Biochemist: The target is a cupin type-2 domain-containing protein from Pseudomonadota: MTRHPSIKHWRELQEPEPGRYSGSEEPLSLGSALGRHYGFARLGIHHELLPPGRRTSWPHAEETEDEFVHVLEGTPDVWLDGVLHRLQPGDSVGFKAGDGLAHTFINNTDQPVRLLCVGDTDRADNHIHYALHPERNRFIGERHWDAVPERELGDHDGLPDQLRERNGPF

The starting nanobody is: QVQLQESGGGLVQAGGSLRLSCAASGSISNINLMGWYRQAPGKQREFVAISIGSWIDYAGSVKGRFTISRDNAKNTVYLQMNSLEPEDTAVYYCNVDTVLSSYWGQGTQVTVSA

This is the structural model for those sequences.
């Protein structure tokens, strides 16, 4: 029996390829764009499957888009302004628009992590700052948030351990 | 660089079985994910099965009928497909991810006749 069309399991929407930035071969998480599937104009909702040794993004902060991330499974680290914080299932992290709190999620464990990500989607007035990637900031041009609040960054380089240990592409 | 060689597809009657194989070669010491996807004509590629170390997951439509397994000594992932149905007809793709890159096989056709 076919389920009601408003009901979807995240696996039905999982992208066949991991996310990645233009010009990079680094595989990120495997996303399921729930909000896009339902055609939401204001809410971005994603399920993210984050395999060992990956991160969800390059570290960044958003000017006008709130974001909320809830840990469904696994024990990722959240990178917050250069410092790692270990999370467990049931933990949530909020990123208020405009705070400039740079973030990413990193899986340095040997088990997958699953995250529910909710936030504003595709706001025309949004700008983004990549705290550790000036080349990405230049690439996105006018979408760069060049007036991001100054914040002190800790020493962590934003990389998963396995990626840091690599000598480059295969 | 990882190179993938798929085999085991073909024509089978409904209720039958096939075993797909995907052998990985090249710079394979960093494989952290192996999986199977499929694409029927006119449809998007869809998830079938994934193995991340000992963690295994299946699409609901194949759970209980398909089994993914790995032979790490041969760097090979398998998909045992039992109780095949005509709706399983598709090109099946092997996927292997390393920490740095994602690799895909060329695909192998599975056709299930009524």
């Amino acid at each position: 029996m076919t389920r009601h069309p408003s009901i979807k399991h995240w696996r039905e929407l999982q992208e066949p390829e991991p996310g990645r930035y233009s010009g990079s071969e680094e595989p990120l998480s495997l996303g399921s764009a729930l909000g896009r599937h339902y055609g939401f104009a204001r809410l971005g909702i994603h399920h993210e499957l984050l395999p060992p040794g990956r991160r969800t993004s390059w570290p960044h902060a958003e000017e006008t888009e709130d974001e909320f991330v809830h840990v469904l499974e696994g024990t990722p680290d959240v990178w917050l302004d250069g410092v790692l914080h270990r999370l467990q299932p049931g933990d949530s992290v909020g990123f208020k628009a405009g705070d400039g709190l740079a973030h990413t999620f990193i899986n340095n464990t040997d088990q997958p992590v699953r995250l529910l990500c909710v936030g504003d989607t595709d706001r025309a007035d949004n700008h983004i700052h990549y705290a550790l990637h000036p080349e990405r900031n230049r690439f996105i041009g006018e979408r760069h948030w060049d007036a991001v609040p100054e914040r002190e960054l800790g020493d962590h380089d934003g990389l998963p351990d396995q990626l840091r240990e690599r000598n480059g592409p295969f | 660089q990882v190179q993938l060689q798929e085999s085991g597809g073909g024509l089978v009657q409904a209720g039958g079985s096939l075993r797909l194989s995907c052998a990985a070669s090249g710079s394979i010491s960093n494989i952290n994910l192996m999986g199977w996807y499929r694409q029927a004509p006119g449809k998007q590629r869809e998830f079938v099965a994934i193995s991340i170390g000992s963690w295994i997951d299946y699409a609901g439509s194949v759970k209980g009928r398909f089994t993914i397994s790995r032979d790490n000594a041969k760097n090979t992932v398998y998909l045992q497909m039992n109780s095949l149905e005509p709706e399983d007809t598709a090109v099946y793709y092997c996927n292997v991810d390393t920490v740095l890159s994602s690799y895909w096989g060329q695909g192998t056709q599975v056709t299930v006749s009524a």

With each chain numbered sequentially, how does the binder sit?

Structural biologist: Every structure and outcome here is computed, and none is measured. In CDR1, binder N30, N32 and L33 meet target F170, P52 and P51. In CDR2, I52 and W55 cover a patch around target P112, while D57 forms a salt bridge with target R11. CDR3 pairs D97 with target R54 and reaches target E25, Q162 and R166. The framework rests on target P16 and E17.

Biochemist: How does the candidate L33D+L100V+S101P affect binding?

Structural biologist: Negatively, the prediction says, with no reliable pose. Charge replaces the leucine against target P51, valine shortens the side chain on target R166, and proline removes a hydrogen bond to target E25. Any of these could be responsible.

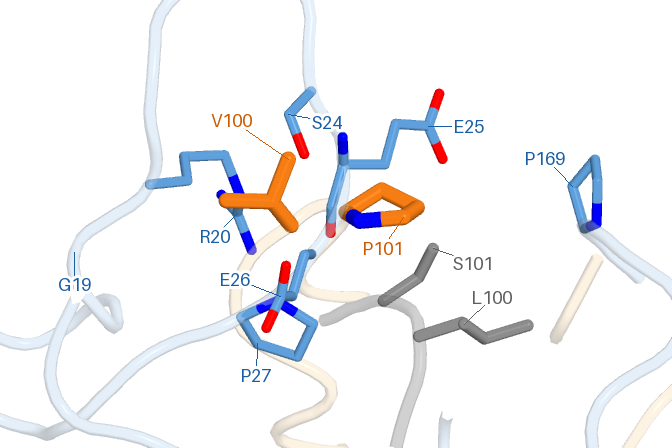
L100V+S101P laid onto the parent's pose near target R20, E25 and P27, with old side chains gray, new ones orange and target residues blue. Here and below, any dashes link polar atoms that lie close in one sampled model; the discussion ignores those that don't recur across predictions.

Biochemist: Is Y58E+T98F+Y103L a weaker or stronger partner?

Structural biologist: Weaker, it appears, and its placement is uncertain. Y58 only grazes target R11, T98 grazes target P27, and Y103 has no steady contact, so the contacts explain little.

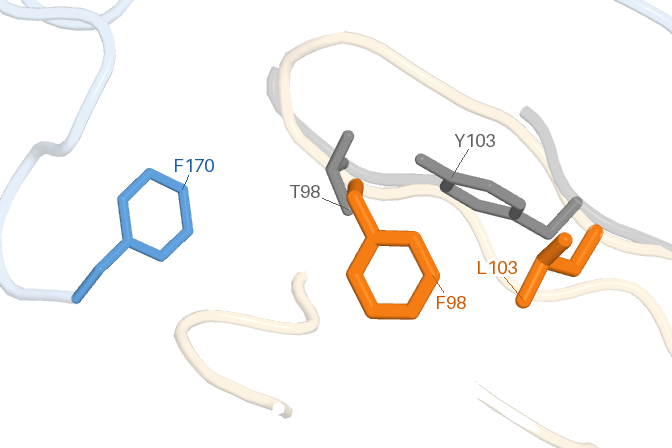
T98F+Y103L, shown with target F170.

Biochemist: True or false: L33M+I52Q+L100I favors binding.

Structural biologist: False; it is predicted to disfavor binding, and no dependable pose emerges. Polar glutamine may suit target P51, P52 and P112 less than isoleucine does, but the swaps against target P51 and R166 arrive with it.

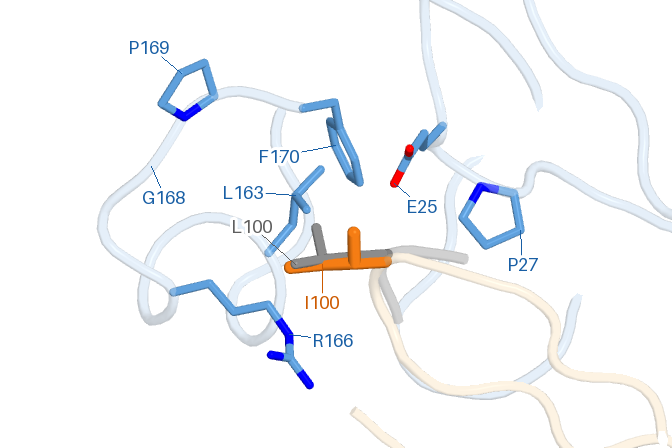
L100I near target E25, R166 and F170.

Biochemist: Could D57H+Y58M+Y103F cost the binder some grip?

Structural biologist: Yes, the modelled grip loosens and the pose is unresolved. Histidine lacks the negative charge that pairs with target R11, a plausible cause, though not an isolated one.

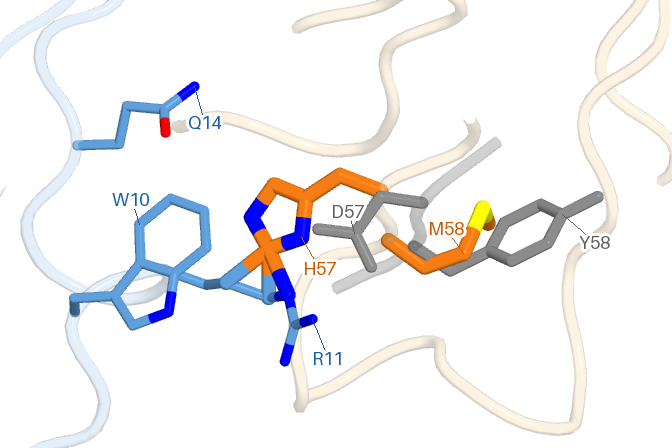
D57H+Y58M beside target W10, R11 and Q14.

Biochemist: Is Y58F+D97P+L100T a gain, a loss or neutral?

Structural biologist: A predicted loss, without a trustworthy pose. Proline cannot form the salt bridge to target R54 and may distort CDR3, while threonine offers target R166 less nonpolar surface.

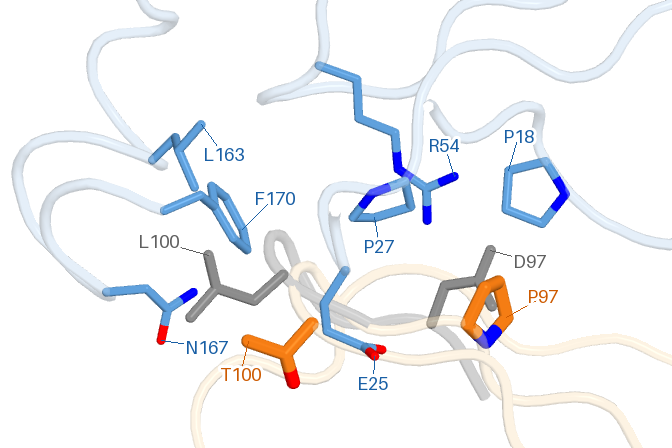
L100T+D97P near target P18, R54 and F170.

Biochemist: What impact does D97Q have?

Structural biologist: Strongly positive, most likely, and it becomes the parent. Glutamine trades the salt bridge for a hydrogen bond to target R54, still packs there, and also reaches target P18. New hydrogen bonds link binder Y37 to target Q14, and binder S102 and W104 to target E17. A longer, neutral side chain may let the binder settle better against this acidic loop.

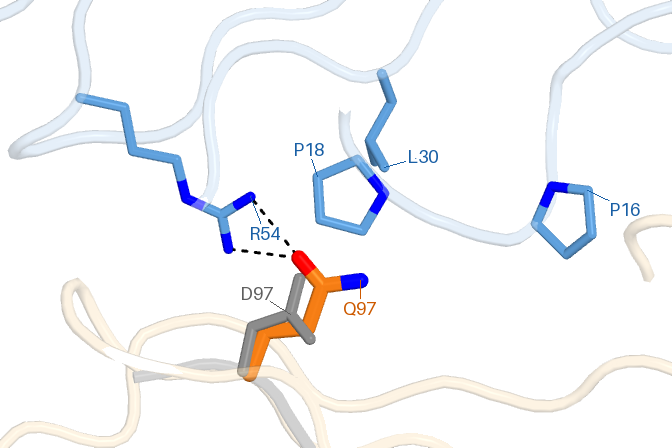
D97Q among target P16, P18, L30 and R54.

Biochemist: Does D57N+Y58F+S102L make a weaker or stronger partner?

Structural biologist: Much weaker, by prediction. N57 and the F58 backbone hydrogen-bond to target R11, but the salt bridge is gone. L102 packs on target E17 and P18 without serine's hydrogen bond to E17, and binder Q97 loses its packing. The missing polar pairings may matter more than the new contacts.

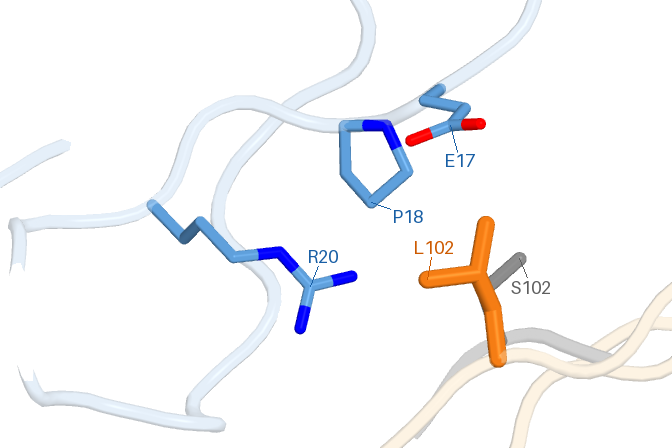
S102L beside target E17, P18 and R20.

Biochemist: True or false: T98L+L100I+S102T improves on the parent.

Structural biologist: True, as modelled, and all three carry forward. I100 keeps the contact with target R166, adds packing on target E25 and F170, and hydrogen-bonds through its backbone to target R20. T102 bonds to R20 instead of E17, while L98 only brushes target R54. Binder V99 gains target R166, although Q97 loses packing. L100I also appears in an earlier losing candidate, so its context may matter, and no swap earns sole credit.

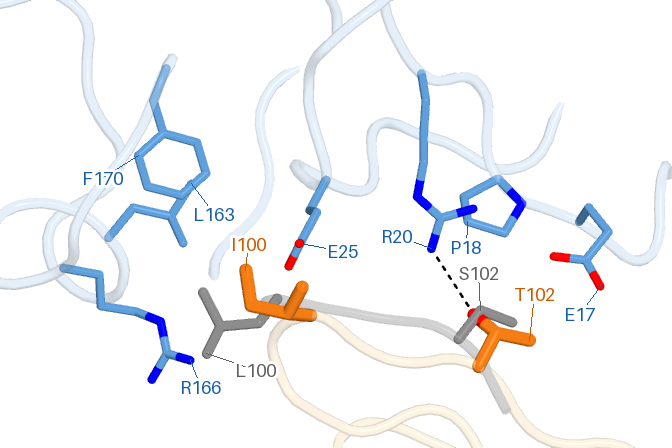
L100I+S102T near target E17, R20, E25, R166 and F170.

Biochemist: Could S29T loosen the grip?

Structural biologist: No, the predicted grip stays about the same, and the parent stands. Neither side chain at this CDR1 position holds a steady target contact.

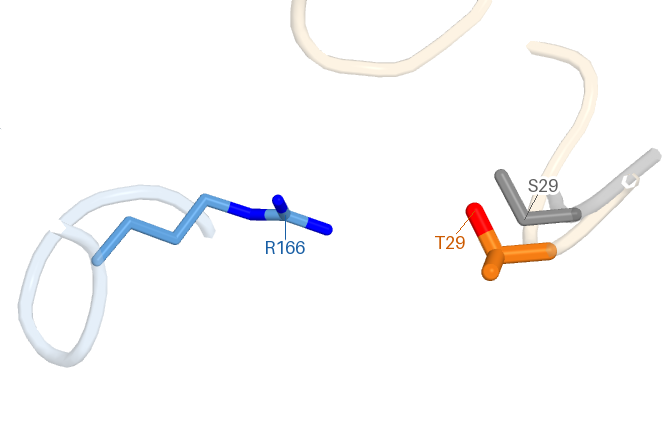
S29T, shown with target R166.

Biochemist: How would you label V99A: gain, loss or neutral?

Structural biologist: A computed loss. Alanine still touches target Q162 but no longer packs on R166, and neighboring binder I100 loses target F170. Valine's extra methyl groups seem to seat CDR3 against this target helix.

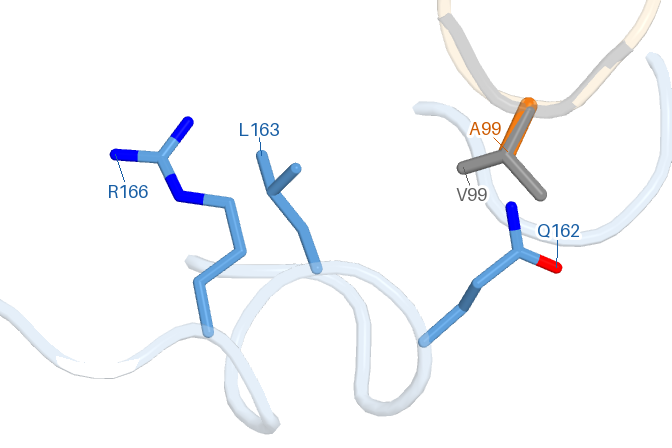
V99A against target Q162, L163 and R166.

Biochemist: How would you describe the impact of D57Y?

Structural biologist: Strongly negative, most likely, with no credible pose. This swap stands alone, so position 57 itself matters. A bulky, neutral ring apparently cannot replace the small carboxylate paired with target R11.

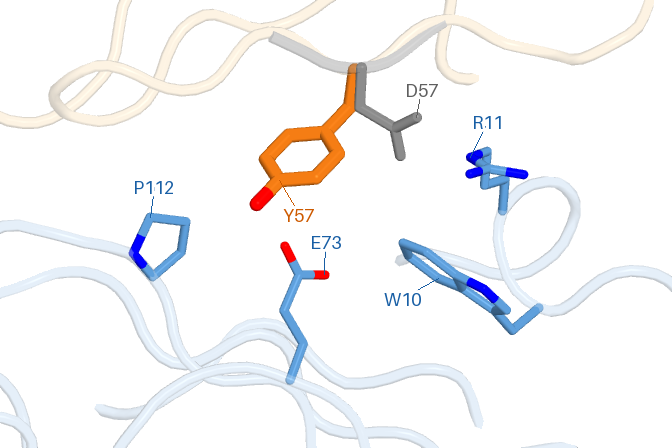
D57Y laid onto the parent's pose near target W10 and R11.

Biochemist: Is I52L+D57R+V99D weaker or stronger?

Structural biologist: Far weaker, it appears, and the model cannot place it reliably. Arginine would face the like charge of target R11. Aspartate replaces valine's nonpolar contact with the target helix, and leucine reshapes the packing on target P52 and P112.

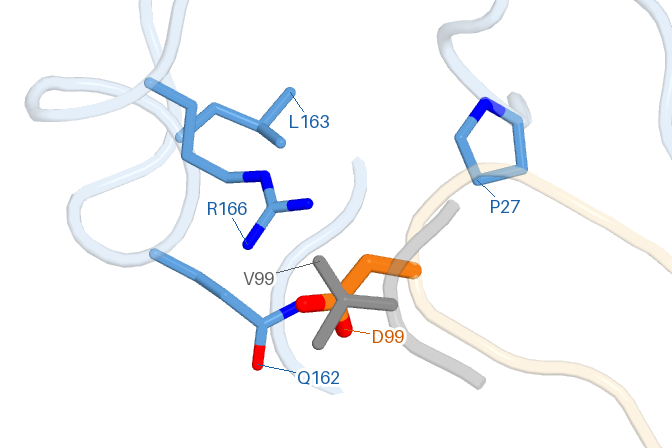
V99D laid onto the parent's pose near target Q162, L163 and R166.

Biochemist: True or false: D57G+A59L+Q97E favors binding.

Structural biologist: False; it is expected to disfavor binding sharply, leaving the pose uncertain. Glycine removes the partner for target R11, which A59 only skims. Q97 hydrogen-bonds to target R54 and the P16 backbone, and glutamate could not donate to that backbone. Their separate effects are unknown.

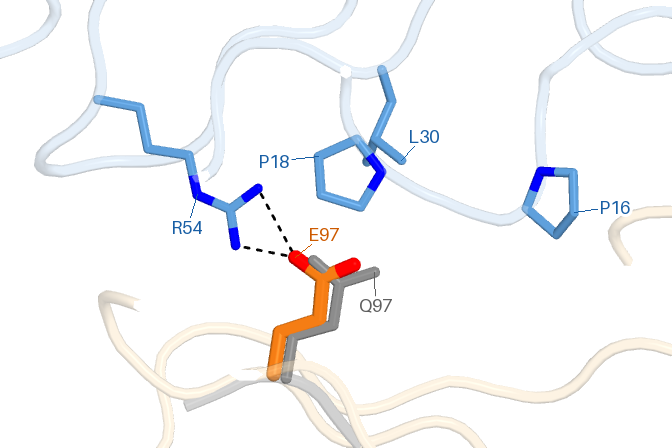
Q97E among target P16, P18, L30 and R54.

Biochemist: Could N32R+W55F+D57E cost some grip?

Structural biologist: Yes, a great deal in the prediction, with no settled pose. Phenylalanine lacks the ring NH that tryptophan offers target E73. Arginine replaces N32's hydrogen bonds to target P52 and R54 with a charge that may repel R54. Glutamate keeps the charge facing target R11 but lengthens the reach.

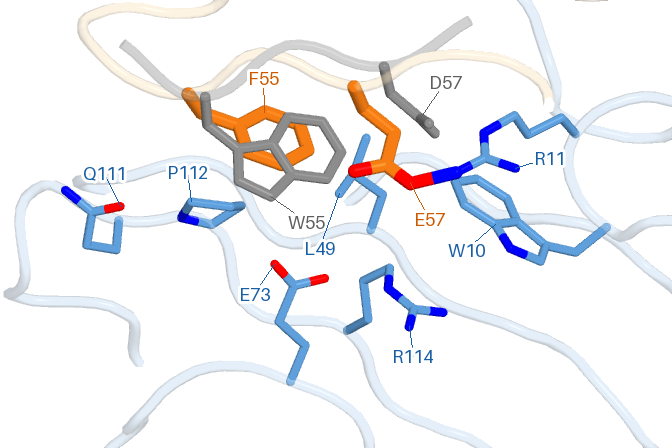
W55F+D57E near target R11, L49, E73 and P112.

Biochemist: Gain, loss or neutral for N30M+N32I+T102S?

Structural biologist: A predicted gain, making this the parent. I32 gives up asparagine's hydrogen bonds and lightly touches target P51, P52, R54 and Q162, while M30 grazes Q162. The restored S102 bonds to target E17 rather than R20, and binder I52 gains target L49. Nonpolar CDR1 residues may suit the prolines, but such light contacts explain little, and the swaps are not separated.

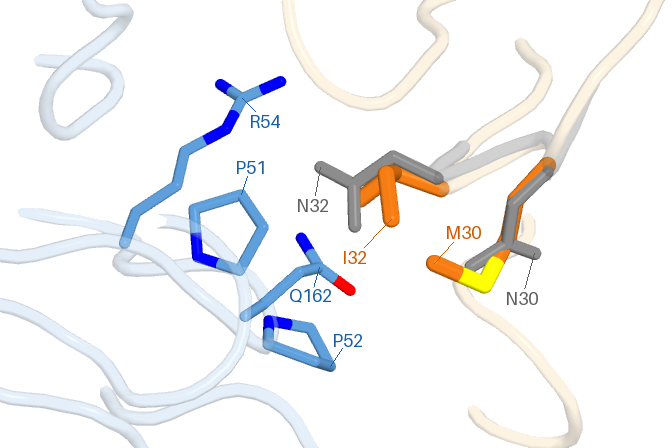
N32I+N30M near target P51, P52, R54 and Q162.

Biochemist: What does I32P+I52P+D57K do to binding?

Structural biologist: The expected effect is strongly negative, and the pose is undetermined. Lysine puts positive charge beside target R11. The prolines may strain both loops, and the binder loses the isoleucine lying on target L49, P52 and P112.

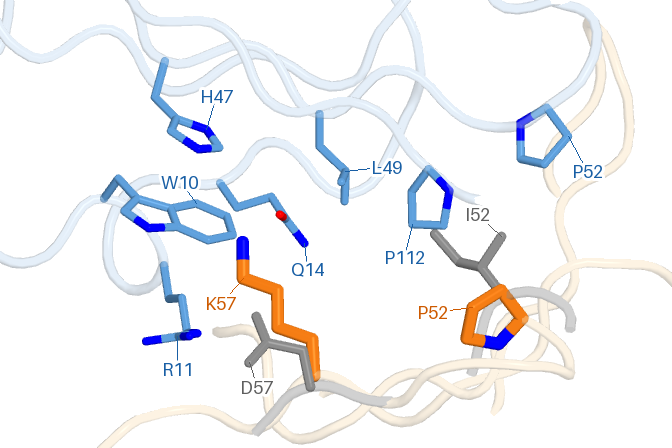
I52P+D57K laid onto the parent's pose near target R11, L49, P52 and P112.

Biochemist: Is D57E+Q97Y+I100Y a weaker or stronger partner?

Structural biologist: Much weaker, as computed, with no convincing pose. Tyrosines may be too bulky where Q97 bonds to target P16 and R54 and where I100 fits against target E25 and F170. D57E again comes with other swaps, so its own cost is unclear.

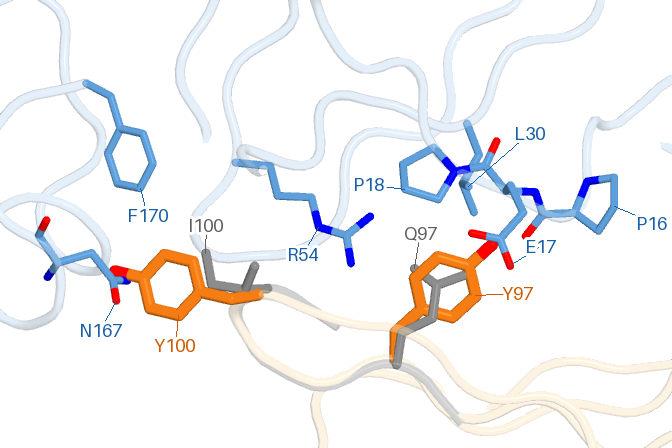
I100Y+Q97Y laid onto the parent's pose near target P16, R54 and F170.

Biochemist: Which design comes out best overall?

Structural biologist: The one carrying N30M+N32I+D97Q+T98L+L100I, with position 102 back to serine. It is predicted to bind far better than the start, with a confidently modelled interface.

Its sequence is: QVQLQESGGGLVQAGGSLRLSCAASGSISMIILMGWYRQAPGKQREFVAISIGSWIDYAGSVKGRFTISRDNAKNTVYLQMNSLEPEDTAVYYCNVQLVISSYWGQGTQVTVSA

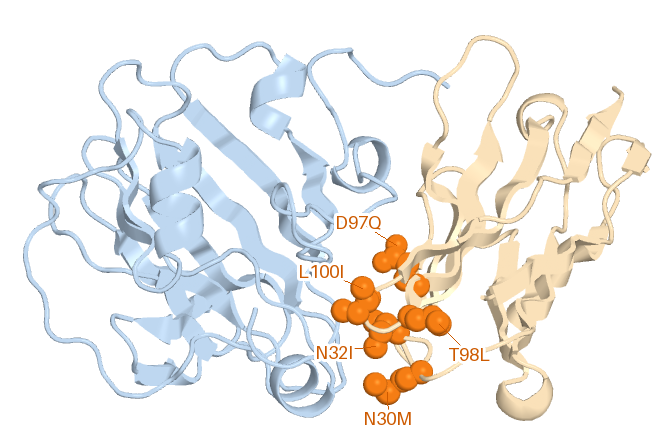
The final complex, with the target pale blue, the binder pale orange and side chains that differ from the start as orange spheres.

Biochemist: What does this target want from a binder?

Structural biologist: The predictions favor aspartate at binder 57, paired with target R11; every candidate replacing it fares worse, though only tyrosine is tried alone. They favor glutamine at 97, bonding to target R54 and the P16 backbone, and valine over alanine at 99, against target Q162 and R166.

Evidence elsewhere is less direct. The best design has I100 on target E25 and F170, and a small hydroxyl side chain at 102 that joins binder W104 in bonding to target E17. Nonpolar L33 and I52 cover the target's proline-rich patch, with W55 alongside bonding to target E73.

The predictions argue against losing the charge at 57 or trimming 99. More tentatively, they discourage prolines in the contacting loops, polar replacements at 33 and 52, and bulky rings at 97 and 100.